The target is the mobilization protein of Telmatospirillum siberiense, possibly just one domain of it.

Target sequence: MLDQAREATMGQVEELEARRAKLEARLAEVKRRQKAVEQAAVARTASADRKVDARRKIVLGGVLLALLRSNPAALDYMRRALPPLAAERDRPLLTTVLDGLGAPVSGQNGDRAVV

Starting minibinder: VYEAFFDALERHAERVRRGGDPDPPGLRAVLEVLEQAVRLVASAGDLSEEERREAIRELREAMRSIREGLAQ

Structure prediction before any mutation:
């Protein structure tokens, strides 16, 4: 009788199809994980770029503010021009910082040698 | 606070580029400060090469905008 041989062959086909389905499921999972890893890497790169931009602006602001102490004309100009352009929340801070740079005044009075 | 200062400077440079400014001697003094800043940043050891290059590029962009406004 060929019925048992045919049943064994059908069992092998079903087993191979089950293995194929498992491999296809694993492949789909690997592709999904790979895509998630790639998207996470893109997000980390974007976050690092924003941190570099903020750090760069902080350094640039610090350098410029330090140089303004030695250039009274530029300081006077920026004291008048920049606060109106700042966001409303930043304006008091910016005004305070620029005023704090100040002209170097107290130490240049004639009092140095009077004692 | 330093970041807000530079952001305001960039906005001011763009305004000057578009419409000029009634105080050219003040703007020339600002250009001198920007030129000094480029030299300091170029020789600063505090920044990575990438940070330094980008910082100089931003400074020069602001200087160009101010120069365009002065040419008006």

Every structure and binding outcome here is a computed prediction, with no affinity measurement behind it.

The first design swaps Y2A in the binder's first helix and is a better predicted binder. The tyrosine lies across the target's I58, G61, G62 and L65, whereas alanine reaches only I58 and G61. Glycines leave a flat stretch on the target helix, so a small side chain may let the two helices sit together more comfortably. This design becomes the template, the best so far, on which further swaps are made.

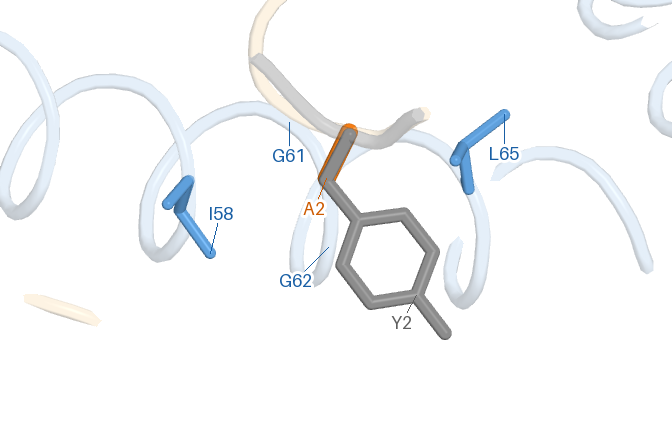
Y2A beside the target's I58, G61, G62 and L65, with the old side chain gray, the new one orange and target residues blue. These views use one predicted model apiece and draw its polar contacts as dashes; the description keeps to bonds found in a majority of the models.

Combining A2Y, H12Q and V30T is expected to hurt. Glutamine keeps the histidine's hydrogen bond to the target's Y77, while T30 holds target M78 but lets go of A74 and Y77. The returning tyrosine regains its old contacts and, given the first design, is a natural suspect, though the swaps are not separated.

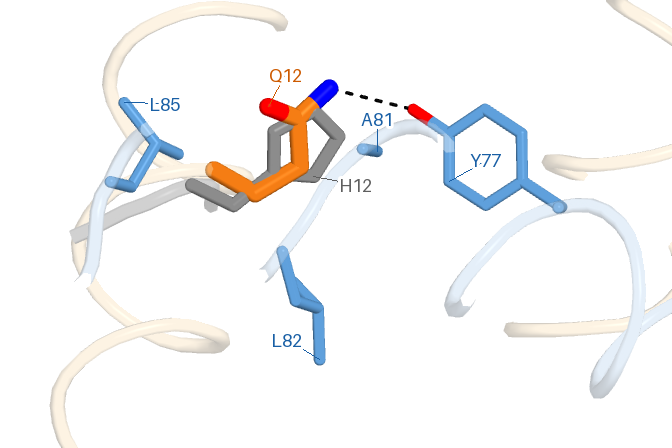
H12Q with the target's Y77, A81, L82 and L85.

With E3W, D23N and E51I, the binder is less likely to bind, by the model. Tryptophan leaves the target's A54 and K57 for I58 and D90. The other swaps remove salt bridges, from the binder's loop to target R80 and from its third helix to target R55. Neutral side chains may be poor partners for those arginines.

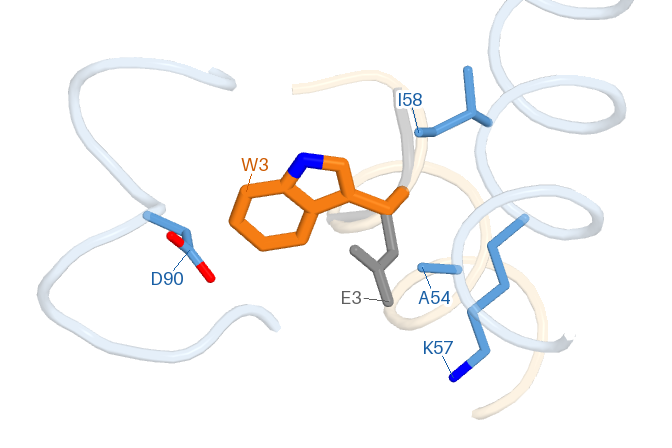
E3W among the target's A54, K57, I58 and D90.

F5I, A55L and E58A together are predicted to diminish binding. The binder's F5 sits in a hydrophobic pocket that includes target L64, L65, L68, M78, L82, L94 and L98, and isoleucine retains only L65 and L94. L55 finds no new partner, and A58 gives up a salt bridge to target R56. The underfilled pocket is my leading guess for the cost.

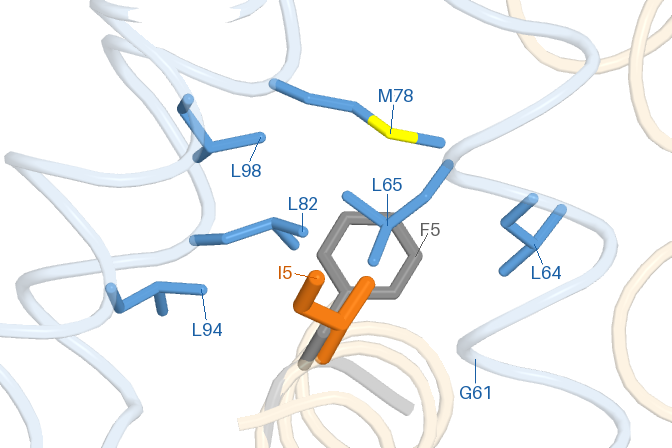
F5I in the pocket around the target's L64, L65, M78, L82, L94 and L98.

A4I, L27V and E54K make a poorer predicted binder. I4 adds target L94 to its contact with D90, and V27 stays against target Y77. K54, however, brings a positive charge close to the target's R56, which probably repels it. The binder's first helix also loses some of its hold on target A81 and L85.

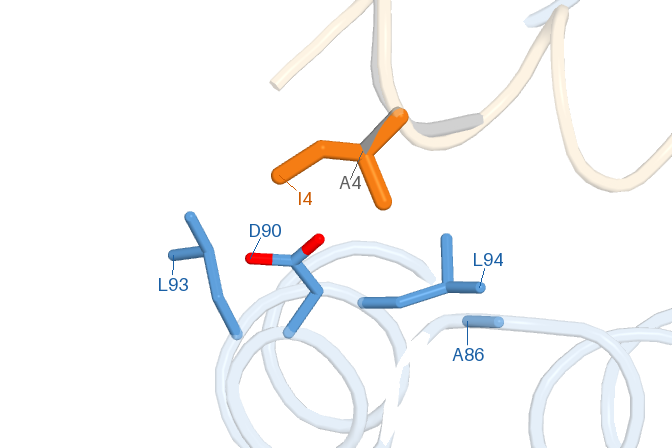
A4I near the target's A86, D90, L93 and L94.

A37F alone, in the second helix, is expected to hurt badly. Alanine rests on the target's L64, and phenylalanine spreads to L60, V63 and L67 as well. Meanwhile the binder's A2 and E3 lose contacts with target I58, G61 and A54. I read this as a ring wedged into a tight space, levering the first helix off its seat.

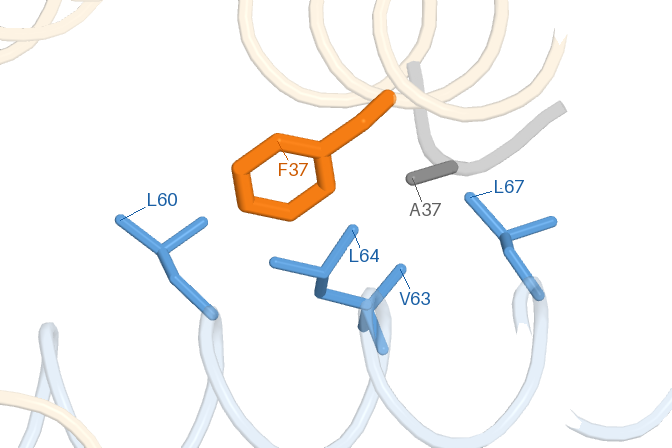
A37F against the target's L60, V63, L64 and L67.

The swaps E10Q, L34V and A55M are predicted to boost binding. Methionine keeps alanine's contacts with the target's R56 and L60 and extends to V59, which leucine did not reach. Q10 remains at the fringe of target K57, and V34 draws back from target L64. The long, flexible methionine plausibly suits this hydrophobic patch, though it is not tested alone. All three swaps enter the template.

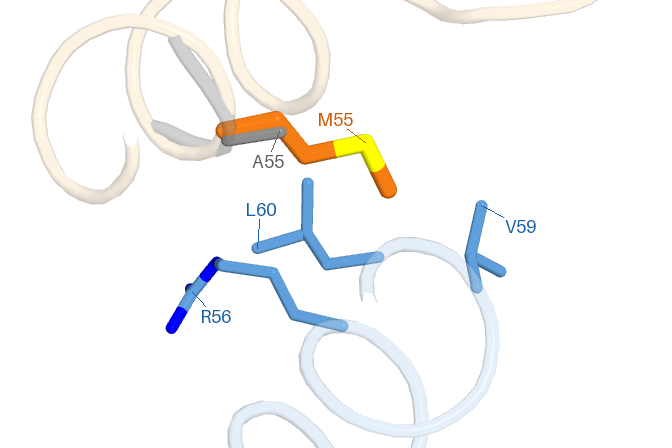
A55M with the target's R56, V59 and L60.

A design carrying E3Q, A4E and F5H is much less likely to bind, by the model. Q3 adds target I58, but E4 puts a negative charge beside target D90. Histidine hydrogen-bonds to the backbone of target L94 while abandoning much of the pocket, including L64, M78 and L82. Charge repulsion and a polar ring among leucines could both contribute.

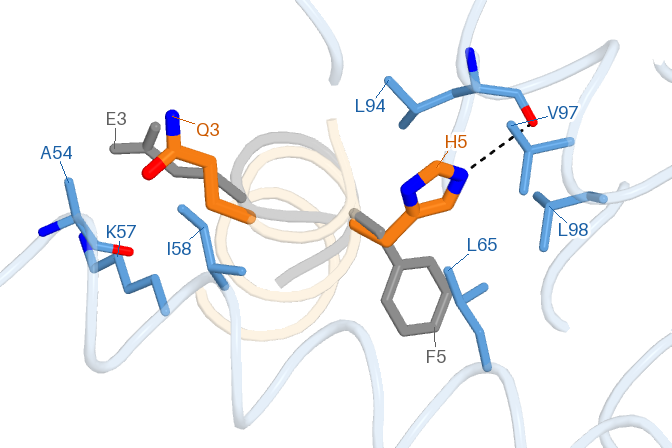
F5H and E3Q with the target's A54, K57, I58, L65, L94, V97 and L98.

D7M, G26D and A29S give a far poorer predicted binder. M7 still touches the target's K57 but cannot form aspartate's salt bridge. D26 presses against target Y77, and S29 loses alanine's footing on target A73 and A74. The whole binder shifts and its F5 loses target M78, so the damage is hard to assign to one site.

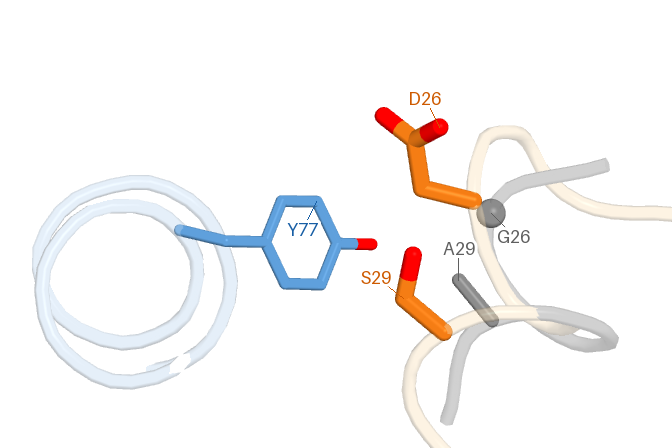
A29S and G26D near the target's Y77, with the old binder laid onto the new pose.

Introducing A2D, E3D and L27R is predicted to diminish binding sharply. D2 lies against the target's I58, G61 and G62, where little can offset the cost of burying a carboxylate. D3 trades target A54 for I58, and R27 remains on target Y77. The buried charge is a plausible culprit, but the swaps are not tested separately.

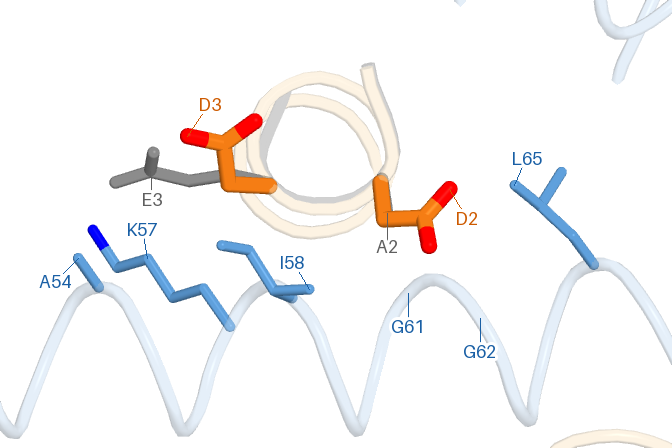
A2D and E3D by the target's A54, K57, I58, G61, G62 and L65.

V1S, L27A and V30T yield a design that is more likely to bind, by the model. S1 only grazes the target's L93 and V97, A27 retreats from target Y77, and T30 drops target A74 while keeping Y77 and M78. Since contacts only shrink, they do not explain the gain. V30T also appeared in a poorer design, so its own effect is unclear. The template takes all three.

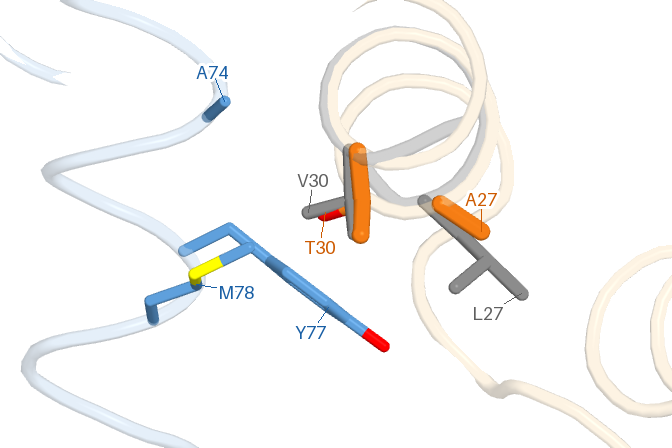
V30T and L27A beside the target's A74, Y77 and M78.

V41I leaves predicted binding about the same. Valine skims the target's L60 and isoleucine skims V59 and V63, so the extra carbon apparently buries little. The template keeps valine.

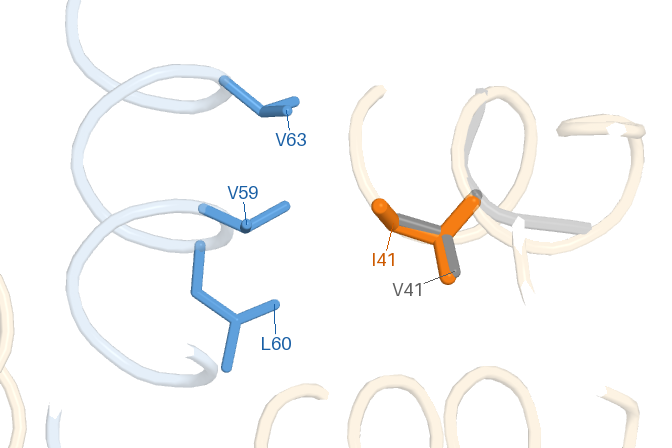
V41I near the target's V59, L60 and V63.

L40V, G45R and L47Y together make no real difference to predicted binding. V40 moves from the target's L67 to V63. In the binder's loop, Y47 gains target V59 and R45 finds no stable partner. The new aromatic contact brings no net benefit, and nothing is carried forward.

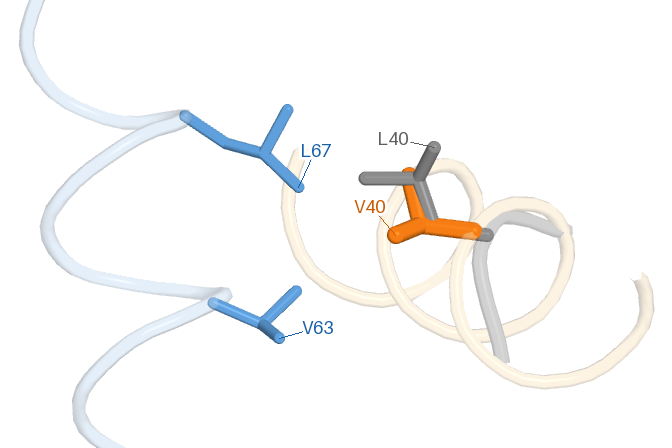
L40V with the target's V63 and L67.

G45R by itself is likewise expected to be neutral. Neither glycine nor arginine makes a lasting contact with the target, which fits a loop position outside the interface.

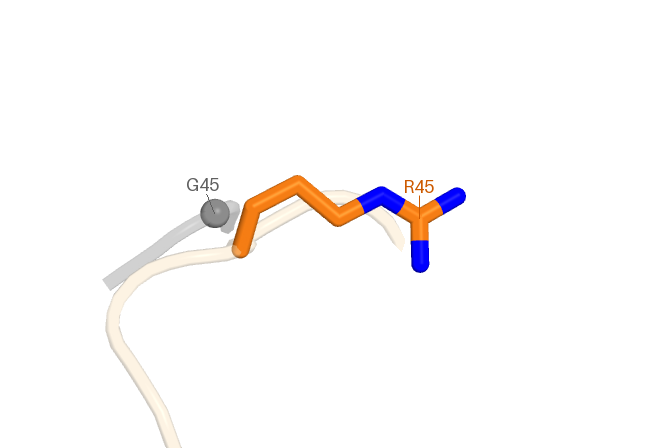
G45R, with no target residue close enough to be drawn.

On its own, L40V is neither a better nor a poorer predicted binder than the template. Here valine keeps the target's L67 and adds V63, suggesting that this patch accepts either aliphatic side chain.

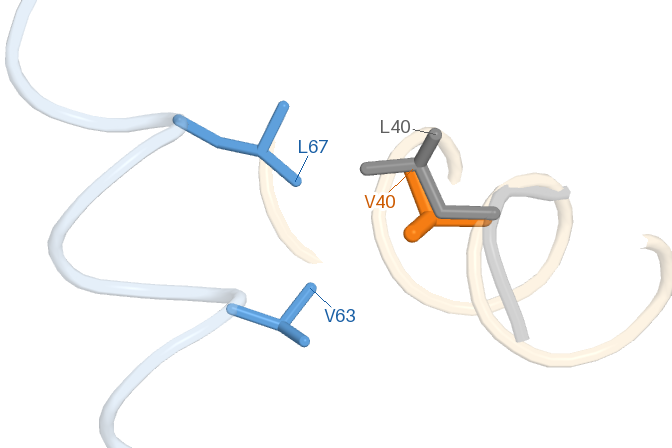
L40V against the target's V63 and L67.

Reversing an earlier swap with V34L hardly changes predicted binding. Leucine restores the contact with target L64, to no evident advantage. That suggests L34V was not the source of the earlier gain, leaving A55M or E10Q as likelier contributors. The template retains V34.

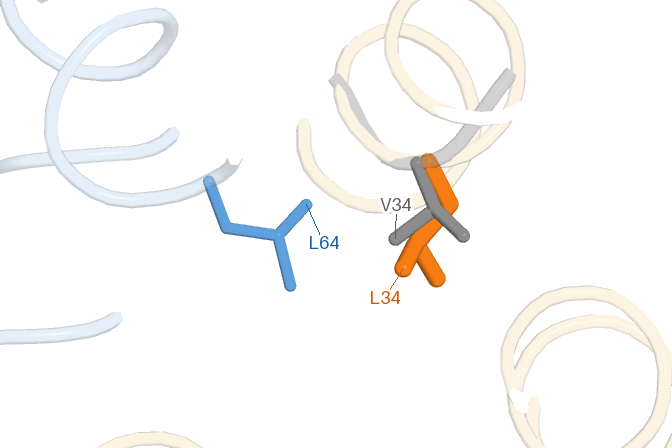
V34L beside the target's L64.

D7L, Q36S and A37F are expected to hurt severely. L7 loses the target's K57 altogether, salt bridge included, and S36 scarcely reaches target L67. F37 again spreads over target L60, V63, L64 and L67 as the binder's A2 comes away from I58 and G61. A37F was very costly alone, so it may account for much of this result.

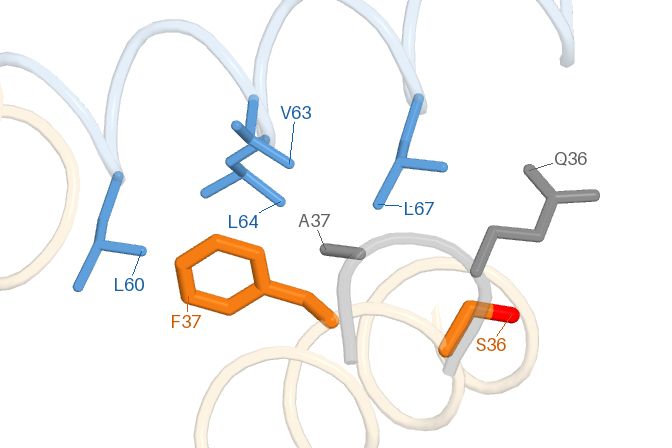
A37F and Q36S with the target's L60, V63, L64 and L67.

With E3A, L40T and E58M, predicted binding is essentially unchanged. A3 touches the target's K57 and I58, and T40 moves from target L67 to V63. M58 lies along target R56 and L60 without the salt bridge, so that ion pair seems dispensable, at least in this combination. The template stays as it is.

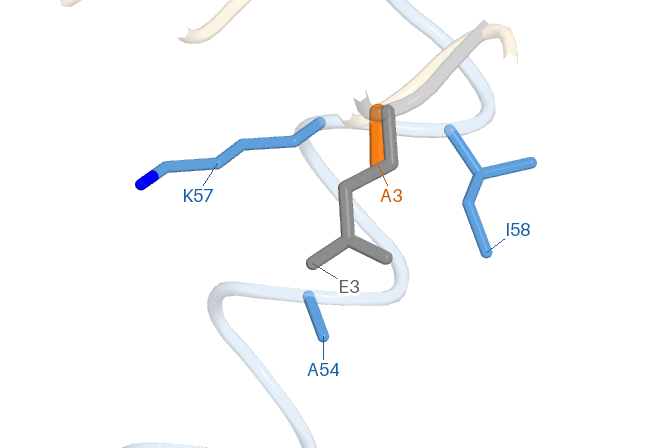
E3A near the target's A54, K57 and I58.

The best design overall carries V1S, Y2A, E10Q, L27A, V30T, L34V and A55M. It is a far better predicted binder than the starting design, and its interface is modelled with confidence.

Final sequence: SAEAFFDALQRHAERVRRGGDPDPPGARATLEVVEQAVRLVASAGDLSEEERREMIRELREAMRSIREGLAQ

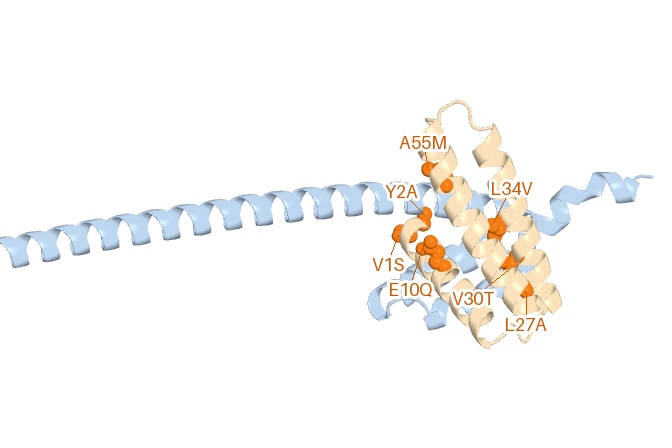
The final complex, with the target pale blue, the binder pale orange and side chains that differ from the start as orange spheres.

The predictions favor a binder that fills the target's leucine-rich pocket with phenylalanine at position 5, with F6 alongside on target L60 and L64. They favor alanine at binder position 2, facing target G61, and at 37, facing L64. Methionine at binder position 55 appears to suit the patch around target V59 and L60.

Around this core, the best design pairs its D7 with target K57 and its D23 with R80, and its H12 and D21 hydrogen-bond to Y77. These are worth keeping, though none is tested alone. Binder positions 34, 40, 41 and 45 tolerate the swaps tried. The predictions argue most clearly against bulk at 37 and tyrosine at 2. On evidence from combined swaps, they also disfavor a smaller or polar residue at 5, an acid at 2, and like charges facing target D90 or R56.